# Designing a helical minibinder for ribosomal protein uS9c

A cysteine sits on a helix of small ribosomal subunit protein uS9c, among leucines, an alanine and an isoleucine, with arginines and lysines around the edge of the patch. This surface was the target for a 94-residue minibinder. All structures and outcomes here were computed rather than measured, so any effect on binding is a prediction that may not hold.

Target sequence: MSTISYTAVGRRKEATAKVKLQPGTGIITVNKKPGETYFNYNSEYLSTLRGPLLALGLENDYDLHITAKGGGIKGQTDAVKLGLARAICTMSSEKRESLKPHGYLTRDYRAKERKKYGLRKARKAPQFSKR

Starting binder: GSHMTLEELFQRIDELMMEVDEYMKGGLTEEQEDKAVFLKVELFALQFKIERNPNMSEEEKEELFERFDDVYDKTERFLDYVDEEEEEEEEEDQ

Modelled complex:
């Protein structure tokens, strides 16, 4: 039985967290300890790191296996949240690619898209954001 | 009336994610990049809900469109924020 997993790294100040996201039942481990034990049952930290997964409604469908190093607990929590979000972005990209036949990608007229980040001011290329 | 279909919404979300990706390619501060990543997760969550339930009720569709409006507004404000900081950096660049 093969399992597809997504791994990414998050960093916050001196904290680094490697996050492995894989199908499961909602188990969270940090440095080979239950997440609850690692954070001394502080629900704020657990809630923070689960945020990206909760947004998808997948908190009971995926397990998180985390290796955290450096910094303090708050910094590590933020690093985990980032790593999880990045792993989810990878999962999103792979799902898009697997669902799109060649030729169905968004129109390849993307040069004008860069000019859009001046939209609030003018919505066009002569916008103040580019000069 | 003429309402956006779920397929059209899916594509609109894709386009918005691509716009965020373009900003990330242009170079973001560490804080800005973190926010961009979280916005992409919010956008993906909407697409994921469409994918999991393509036959959702009209009530569920209305809720989904309302959530998209919220995420869209949040994303636009973020992009404006990035543009404003970029202008500030250009003024400091001397």
């Amino acid at each position: 039985m093969s399992t597809i997993s997504y791994t990414a790294v998050g960093r916050r100040k001196e904290a680094t967290a490697k996050v492995k996201l894989q199908p499961g039942t909602g188990i969270i481990t940090v440095n080979k300890k239950p997440g609850e034990t690692y954070f001394n049952y502080n629900s704020e930290y657990l809630s923070t790191l689960r945020g990206p997964l909760l947004a998808l409604g997948l908190e009971n469908d995926y397990d998180l296996h985390i290796t955290a190093k450096g910094g303090g607990i708050k910094g590590q929590t933020d690093a985990v949240k980032l790593g999880l979000a990045r792993a989810i972005c990878t999962m999103s990209s792979e799902k898009r690619e697997s669902l799109k036949p060649h030729g169905y990608l968004t129109r390849d007229y993307r040069a004008k898209e860069r000019k859009k980040y001046g939209l609030r001011k003018a919505r066009k290329a002569p916008q103040f954001s580019k000069r | 009336g003429s309402h956006m279909t779920l397929e059209e919404l899916f594509q609109r979300i894709d386009e918005l994610m691509m716009e965020v990706d373009e900003y990330m390619k242009g170079g973001l501060t560490e804080e800005q990049e973190d926010k961009a990543v979280f916005l992409k997760v919010e956008l993906f969550a909407l697409q994921f809900k469409i994918e999991r339930n393509p036959n959702m009720s009209e009530e569920e569709k209305e809720e989904l469109f309302e959530r998209f409006d919220d995420v869209y507004d949040k994303t636009e404000r973020f992009l404006d924020y990035v543009d404003e900081e970029e202008e500030e950096e250009e003024e400091e660049d001397q």

At the start, the binder's second helix laid V37, F38, V41, F44, A45 and F48 across the patch, with K40 against the cysteine, target C89. Binder D14, E33 and E76 formed salt bridges with target R96, R86 and R123, respectively. Every replacement below was made in the binder, on the best design so far.

## D69I

D69, in the third helix, had no stable contact with the target. Replacing it with isoleucine was expected to make little difference, and the starting design was retained. I69 found no partner either, although the binder moved and its F10 reached target L99.

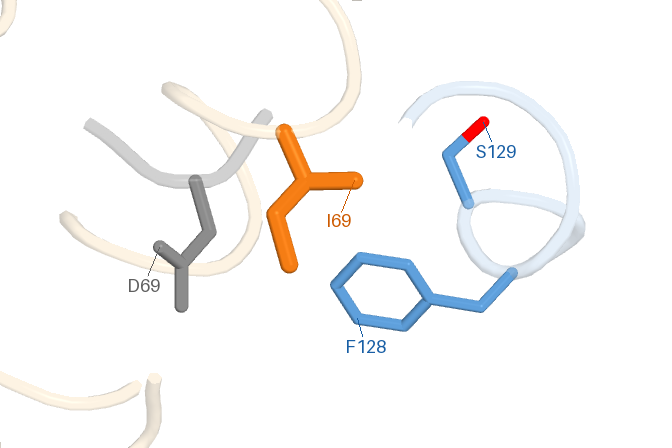
D69I is shown with target F128 and S129, with the old side chain in gray, the new one in orange and target residues in blue. Only one of the repeated predictions is pictured each time, with dashes for its possible hydrogen bonds; only those that persist from model to model count as bonds in the text.

## F48M+K49R+E62K

F48 lay against target L56 and L58, while K49 and E62 had no lasting contacts. The predicted effect was neutral, so the design was set aside. M48 held L56 and exchanged L58 for target K95, perhaps an even trade. R49 and K62 remained unengaged.

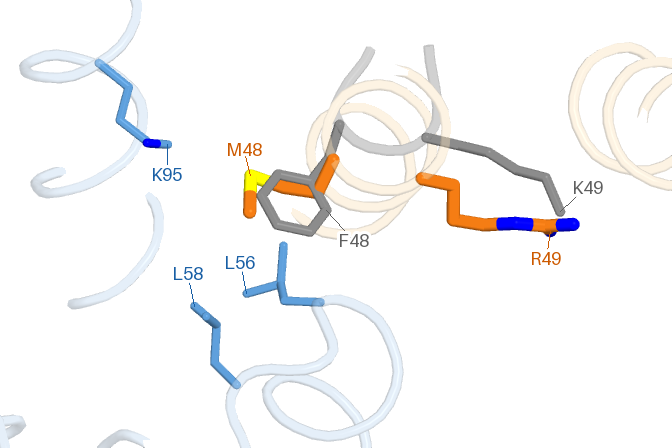
F48M and K49R are shown with target L56, L58 and K95.

## D34E+F38Y+D69I

D34 rested on target L82, F38 touched target P52, K81, L82 and A85, and D69 had no steady partner. Together, these replacements were expected to help, making this the best design so far.

E34 kept L82 and added a salt bridge to target R12, plausibly through its extra methylene of reach. Y38 gave up P52 but retained the other contacts and hydrogen-bonded to the L82 backbone. I69 still made no contact and had been neutral alone. That points toward positions 34 and 38 without separating their contributions. All three replacements were carried forward.

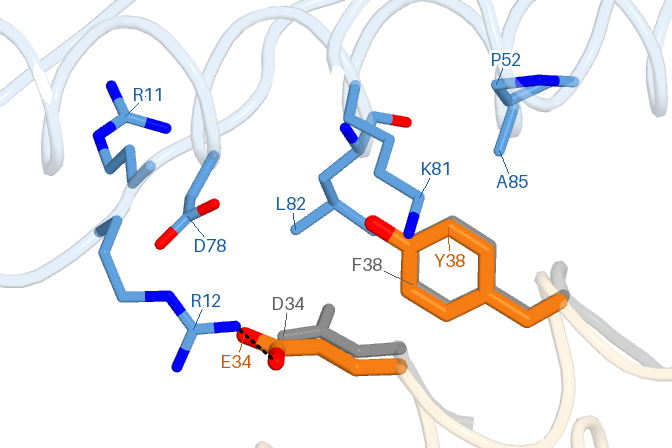
F38Y and D34E are shown with target R11, R12, P52, D78, K81, L82 and A85.

## Y72H

Y72, in the third helix, had no persistent hold on the target. Histidine was expected to change little and was not adopted. It made no steady contact either, and binder A45 lost target A55 as the complex adjusted.

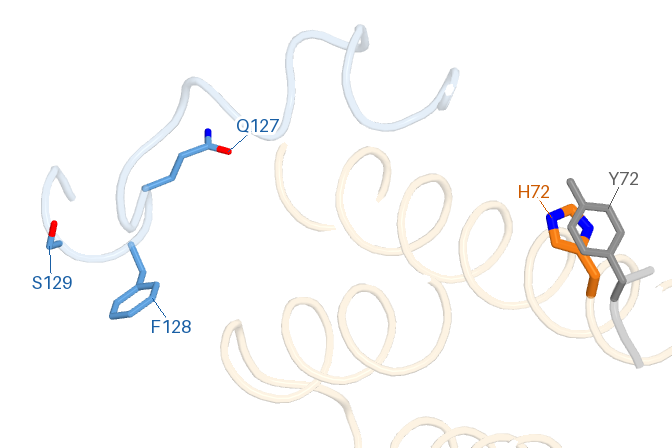
Y72H is shown with target Q127, F128 and S129.

## D14E+Y72H+E86L

D14 formed a salt bridge with target R96, Y72 was unengaged, and E86 grazed target K116. With no clear change predicted, the best design so far stood. E14 preserved the bridge and also lay against R96, suggesting that either acidic side chain fits here. H72 and L86 had no stable partners.

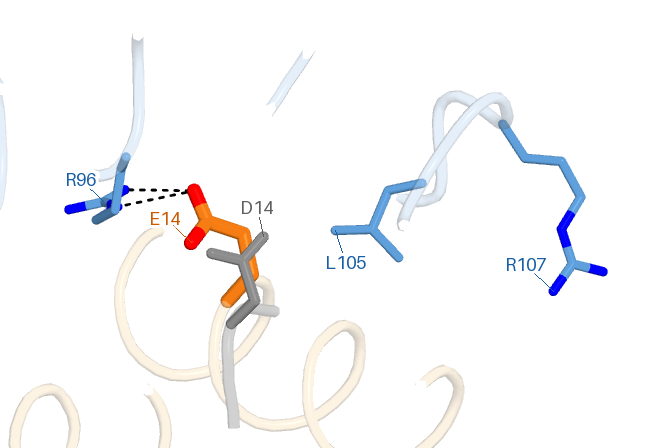
D14E is shown with target R96, L105 and R107.

## V41T+F44I+Y72F

V41 sat against target P52, A85 and I88, and F44 covered target L56, I88, S92 and K95. Y72 had no regular contact. This combination was expected to hurt and was dropped.

T41 retained only P52, I44 exchanged K95 for target C89, and F72 stayed unengaged. The binder shifted, bringing its F48 to target M91 but breaking the D14 salt bridge and the Y38 hydrogen bond. A hydroxyl in a nonpolar pocket and the loss of a broad ring could each have cost something, but neither was tested alone.

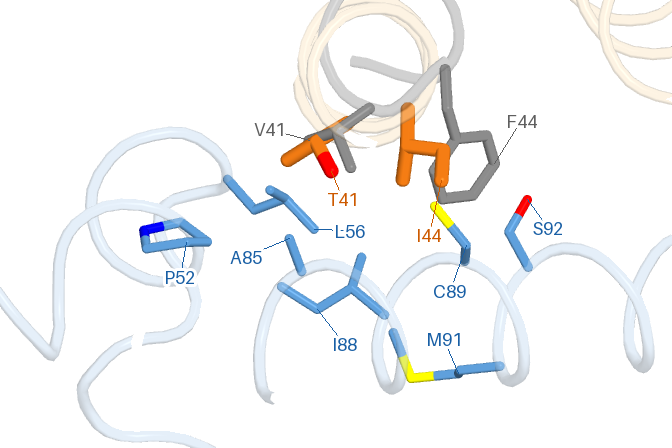
F44I and V41T are shown with target P52, L56, A85, I88, C89, M91 and S92.

## F10R+D14E+D80K

F10 touched target L99, Y104 and L105, D14 paired with target R96, and D80 had no steady contact. The design was expected to perform about the same and was not kept. R10 lost all of the ring's contacts, E14 held R96 and reached L105, and K80 found nothing. Either the ring was dispensable or the other replacements offset its loss.

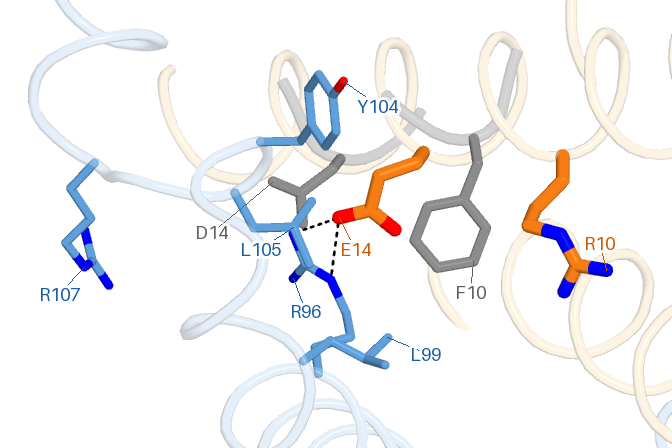
D14E and F10R are shown with target R96, L99, Y104, L105 and R107.

## V37I+E63K+E86M

V37 lay on target A85 and R86, E63 had no partner, and E86 brushed target K116. These replacements were expected to neither help nor hurt, and were left behind. The larger I37 added target L82, K63 stayed free, and M86 skimmed target Y117. Binder D14 and F44 gained contacts with target R96 and M91, respectively, while Y38 lost its hydrogen bond, so gains and losses may have balanced.

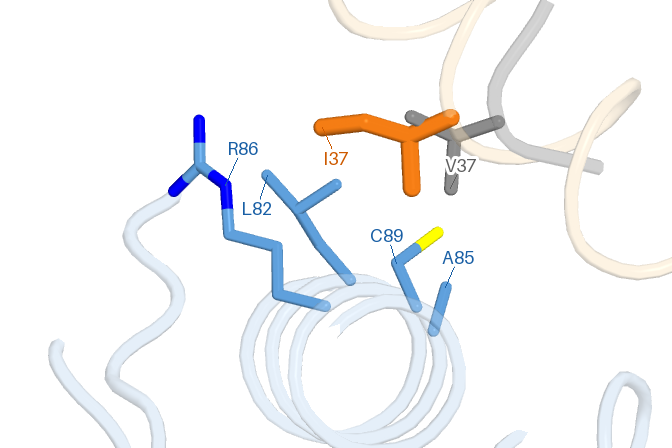
V37I is shown with target L82, A85, R86 and C89.

## E22I

E22, in the first helix, made no lasting contact. Little was expected to change with isoleucine, and glutamate stayed. I22 did reach target E113, but a nonpolar group beside a charged residue probably had little to offer.

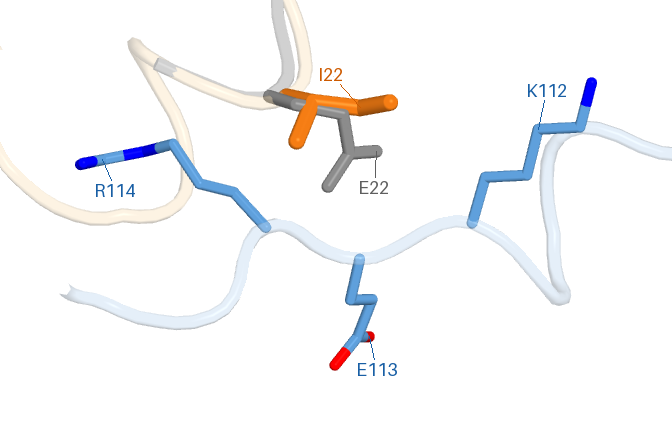
E22I is shown with target K112, E113 and R114.

## E87D

E87 only brushed target K121. Shortening it to aspartate had no appreciable predicted effect, and the replacement was not retained. D87 lost that contact, which was presumably too marginal to matter.

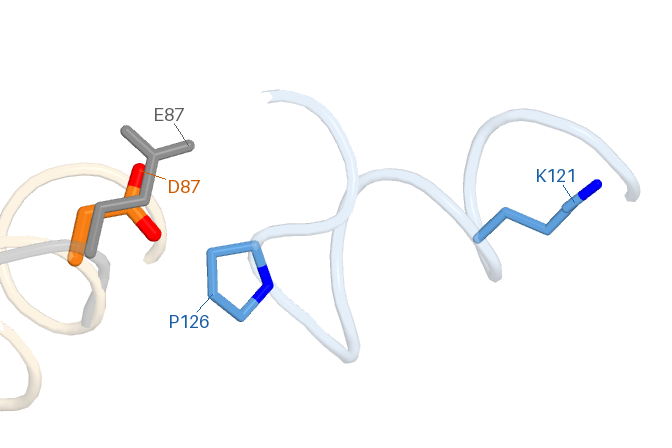
E87D is shown with target K121 and P126.

## E51D

E51 formed a salt bridge with target K95. Aspartate was expected to be about as good and was not taken forward. D51 lay against target L99 instead, and binder F44 lost target I88. The bridge appeared dispensable, perhaps because exposed charges are already well solvated.

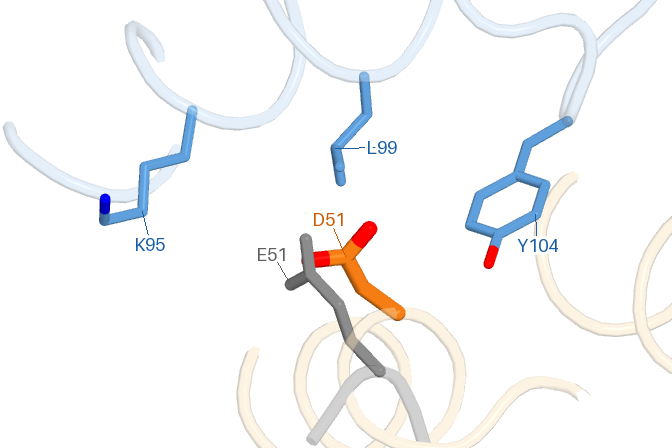
E51D is shown with target K95, L99 and Y104.

## E15D+M18Y+E87V

All three original residues made glancing contacts: E15 with target K112, M18 with target R96 and R107, and E87 with target K121. The prediction was essentially unchanged, as was the best design so far. Y18 settled against target Y109, D15 grazed it, and V87 had no partner. The new aromatic contact brought no evident advantage in this combination.

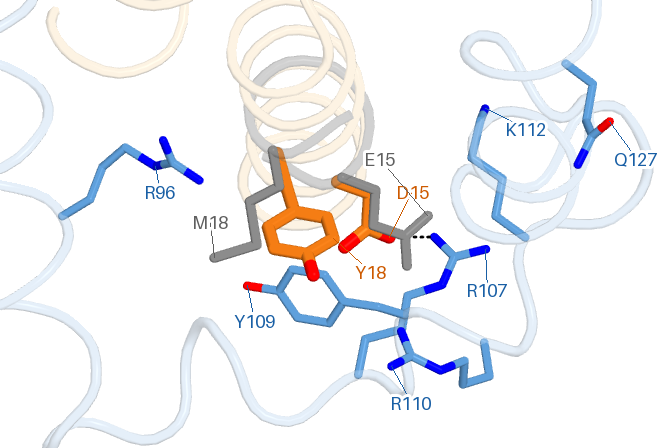
M18Y and E15D are shown with target R96, R107, Y109, R110, K112 and Q127.

## R12H+E22Y+Y38F

Binder R12 and E22 lacked steady contacts, whereas Y38 touched target K81, L82 and A85 and hydrogen-bonded to the L82 backbone. The three replacements were expected to hurt, and were discarded.

F38 kept the ring contacts without the hydrogen bond, H12 and Y22 found no partners, and binder F44 gained target M91. The missing hydroxyl is a plausible cause. However, it was not isolated, and V37I+E63K+E86M had lost the same bond with no predicted penalty.

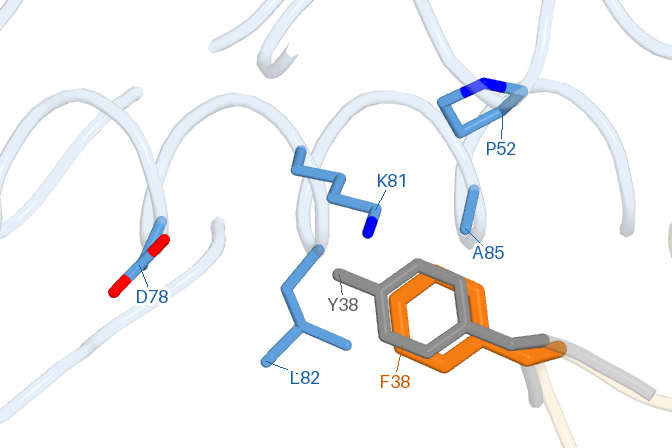
Y38F is shown with target P52, D78, K81, L82 and A85.

## A45D

A45 fitted against target A55 and L56. Aspartate was expected to hurt, so alanine remained. D45 kept only L56, and binder V41 lost target P52 and I88. A new hydrogen bond from binder K49 to the A55 backbone did not make up the difference. A larger, charged group probably suited this nonpolar spot poorly and disturbed the neighboring turn's fit.

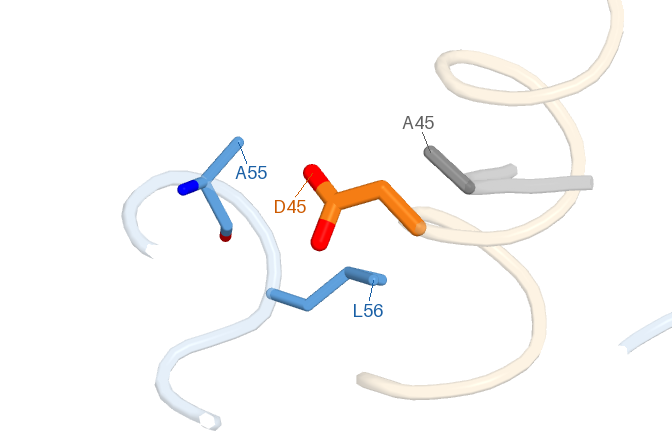
A45D is shown with target A55 and L56.

## D14Y+Y38I+E51Q

D14 and E51 formed salt bridges with target R96 and K95, respectively. Y38 lay against target K81, L82 and A85, with its hydrogen bond to L82. Replacing all three was expected to hurt, and the design went no further.

Y14 spread over target R96, L99, K100, P101 and Y104. Q51 touched L99 and hydrogen-bonded to the backbone of target S98, while binder Q11 and Q47 also gained contacts. But both salt bridges were gone, and I38 merely grazed A85. New contacts at the edge apparently could not repay these losses, whose separate costs are unknown.

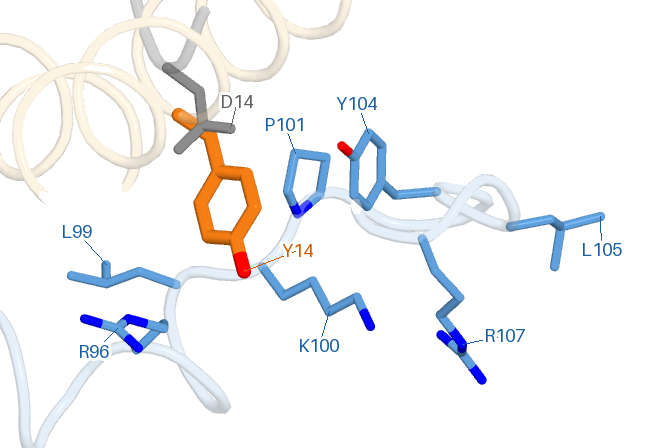
D14Y is shown with target R96, L99, K100, P101, Y104, L105 and R107.

## F48L

F48 rested against target L56 and L58. Leucine was expected to help, and this became the best design so far.

L48 touched target L56 and K95. As the binder resettled, its M18 met target Y109 and its E87 formed a salt bridge with target R120. Binder D21 lost a bridge to target R96, and A45 lost target A55. The compact side chain may have allowed better seating overall. Methionine had reached the same partners without a predicted gain, though in an earlier design with other replacements, so those contacts alone do not explain the result.

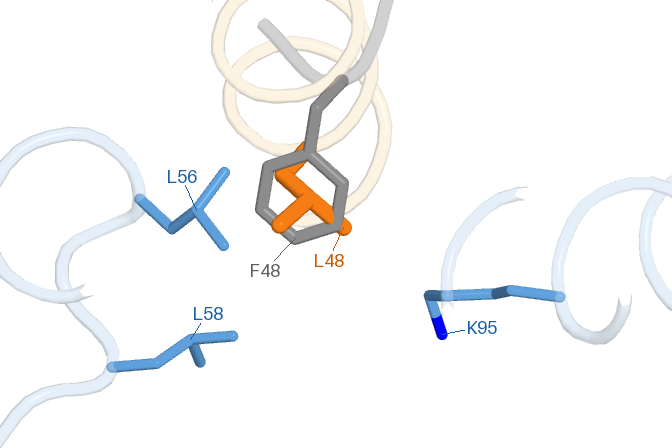
F48L is shown with target L56, L58 and K95.

## What the predictions favor

The best design overall carried D34E+F38Y+F48L+D69I. It was predicted to improve on the start, and its interface was modelled with confidence.

Final binder: GSHMTLEELFQRIDELMMEVDEYMKGGLTEEQEEKAVYLKVELFALQLKIERNPNMSEEEKEELFERFIDVYDKTERFLDYVDEEEEEEEEEDQ

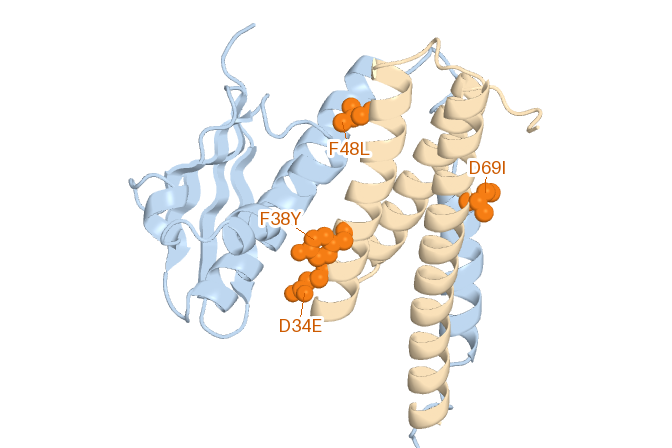
The whole final complex is shown with the target in pale blue, the binder in pale orange and the side chains that differ from the start as orange spheres.

The predictions favor a nonpolar face on the binder's second helix, covering target P52, L56, L82, A85, I88 and C89. That means valine or isoleucine at 37, valine at 41, phenylalanine at 44, a small alanine at 45 and leucine at 48. Tyrosine was preferred at 38, although its hydrogen bond was absent from the final model.

Around that core, the models favor acidic binder residues facing the target's basic rim: aspartate or glutamate at 14 for R96, E33 for R86 and E34 for R12. Binder E15, E51 and E87 also ended in salt bridges, with target R107, K95 and R120, but each had tolerated replacement earlier. Binder R52 supplied the opposite polarity, pairing with target D61.

The clearest thing to avoid is aspartate at 45. Evidence from combined replacements also argues against threonine at 41 with isoleucine at 44, and against giving up the ring at 38 along with the nearby salt bridges. The third-helix replacements offered no identifiable benefit, and extra contacts at the edge were no guarantee of better predicted binding.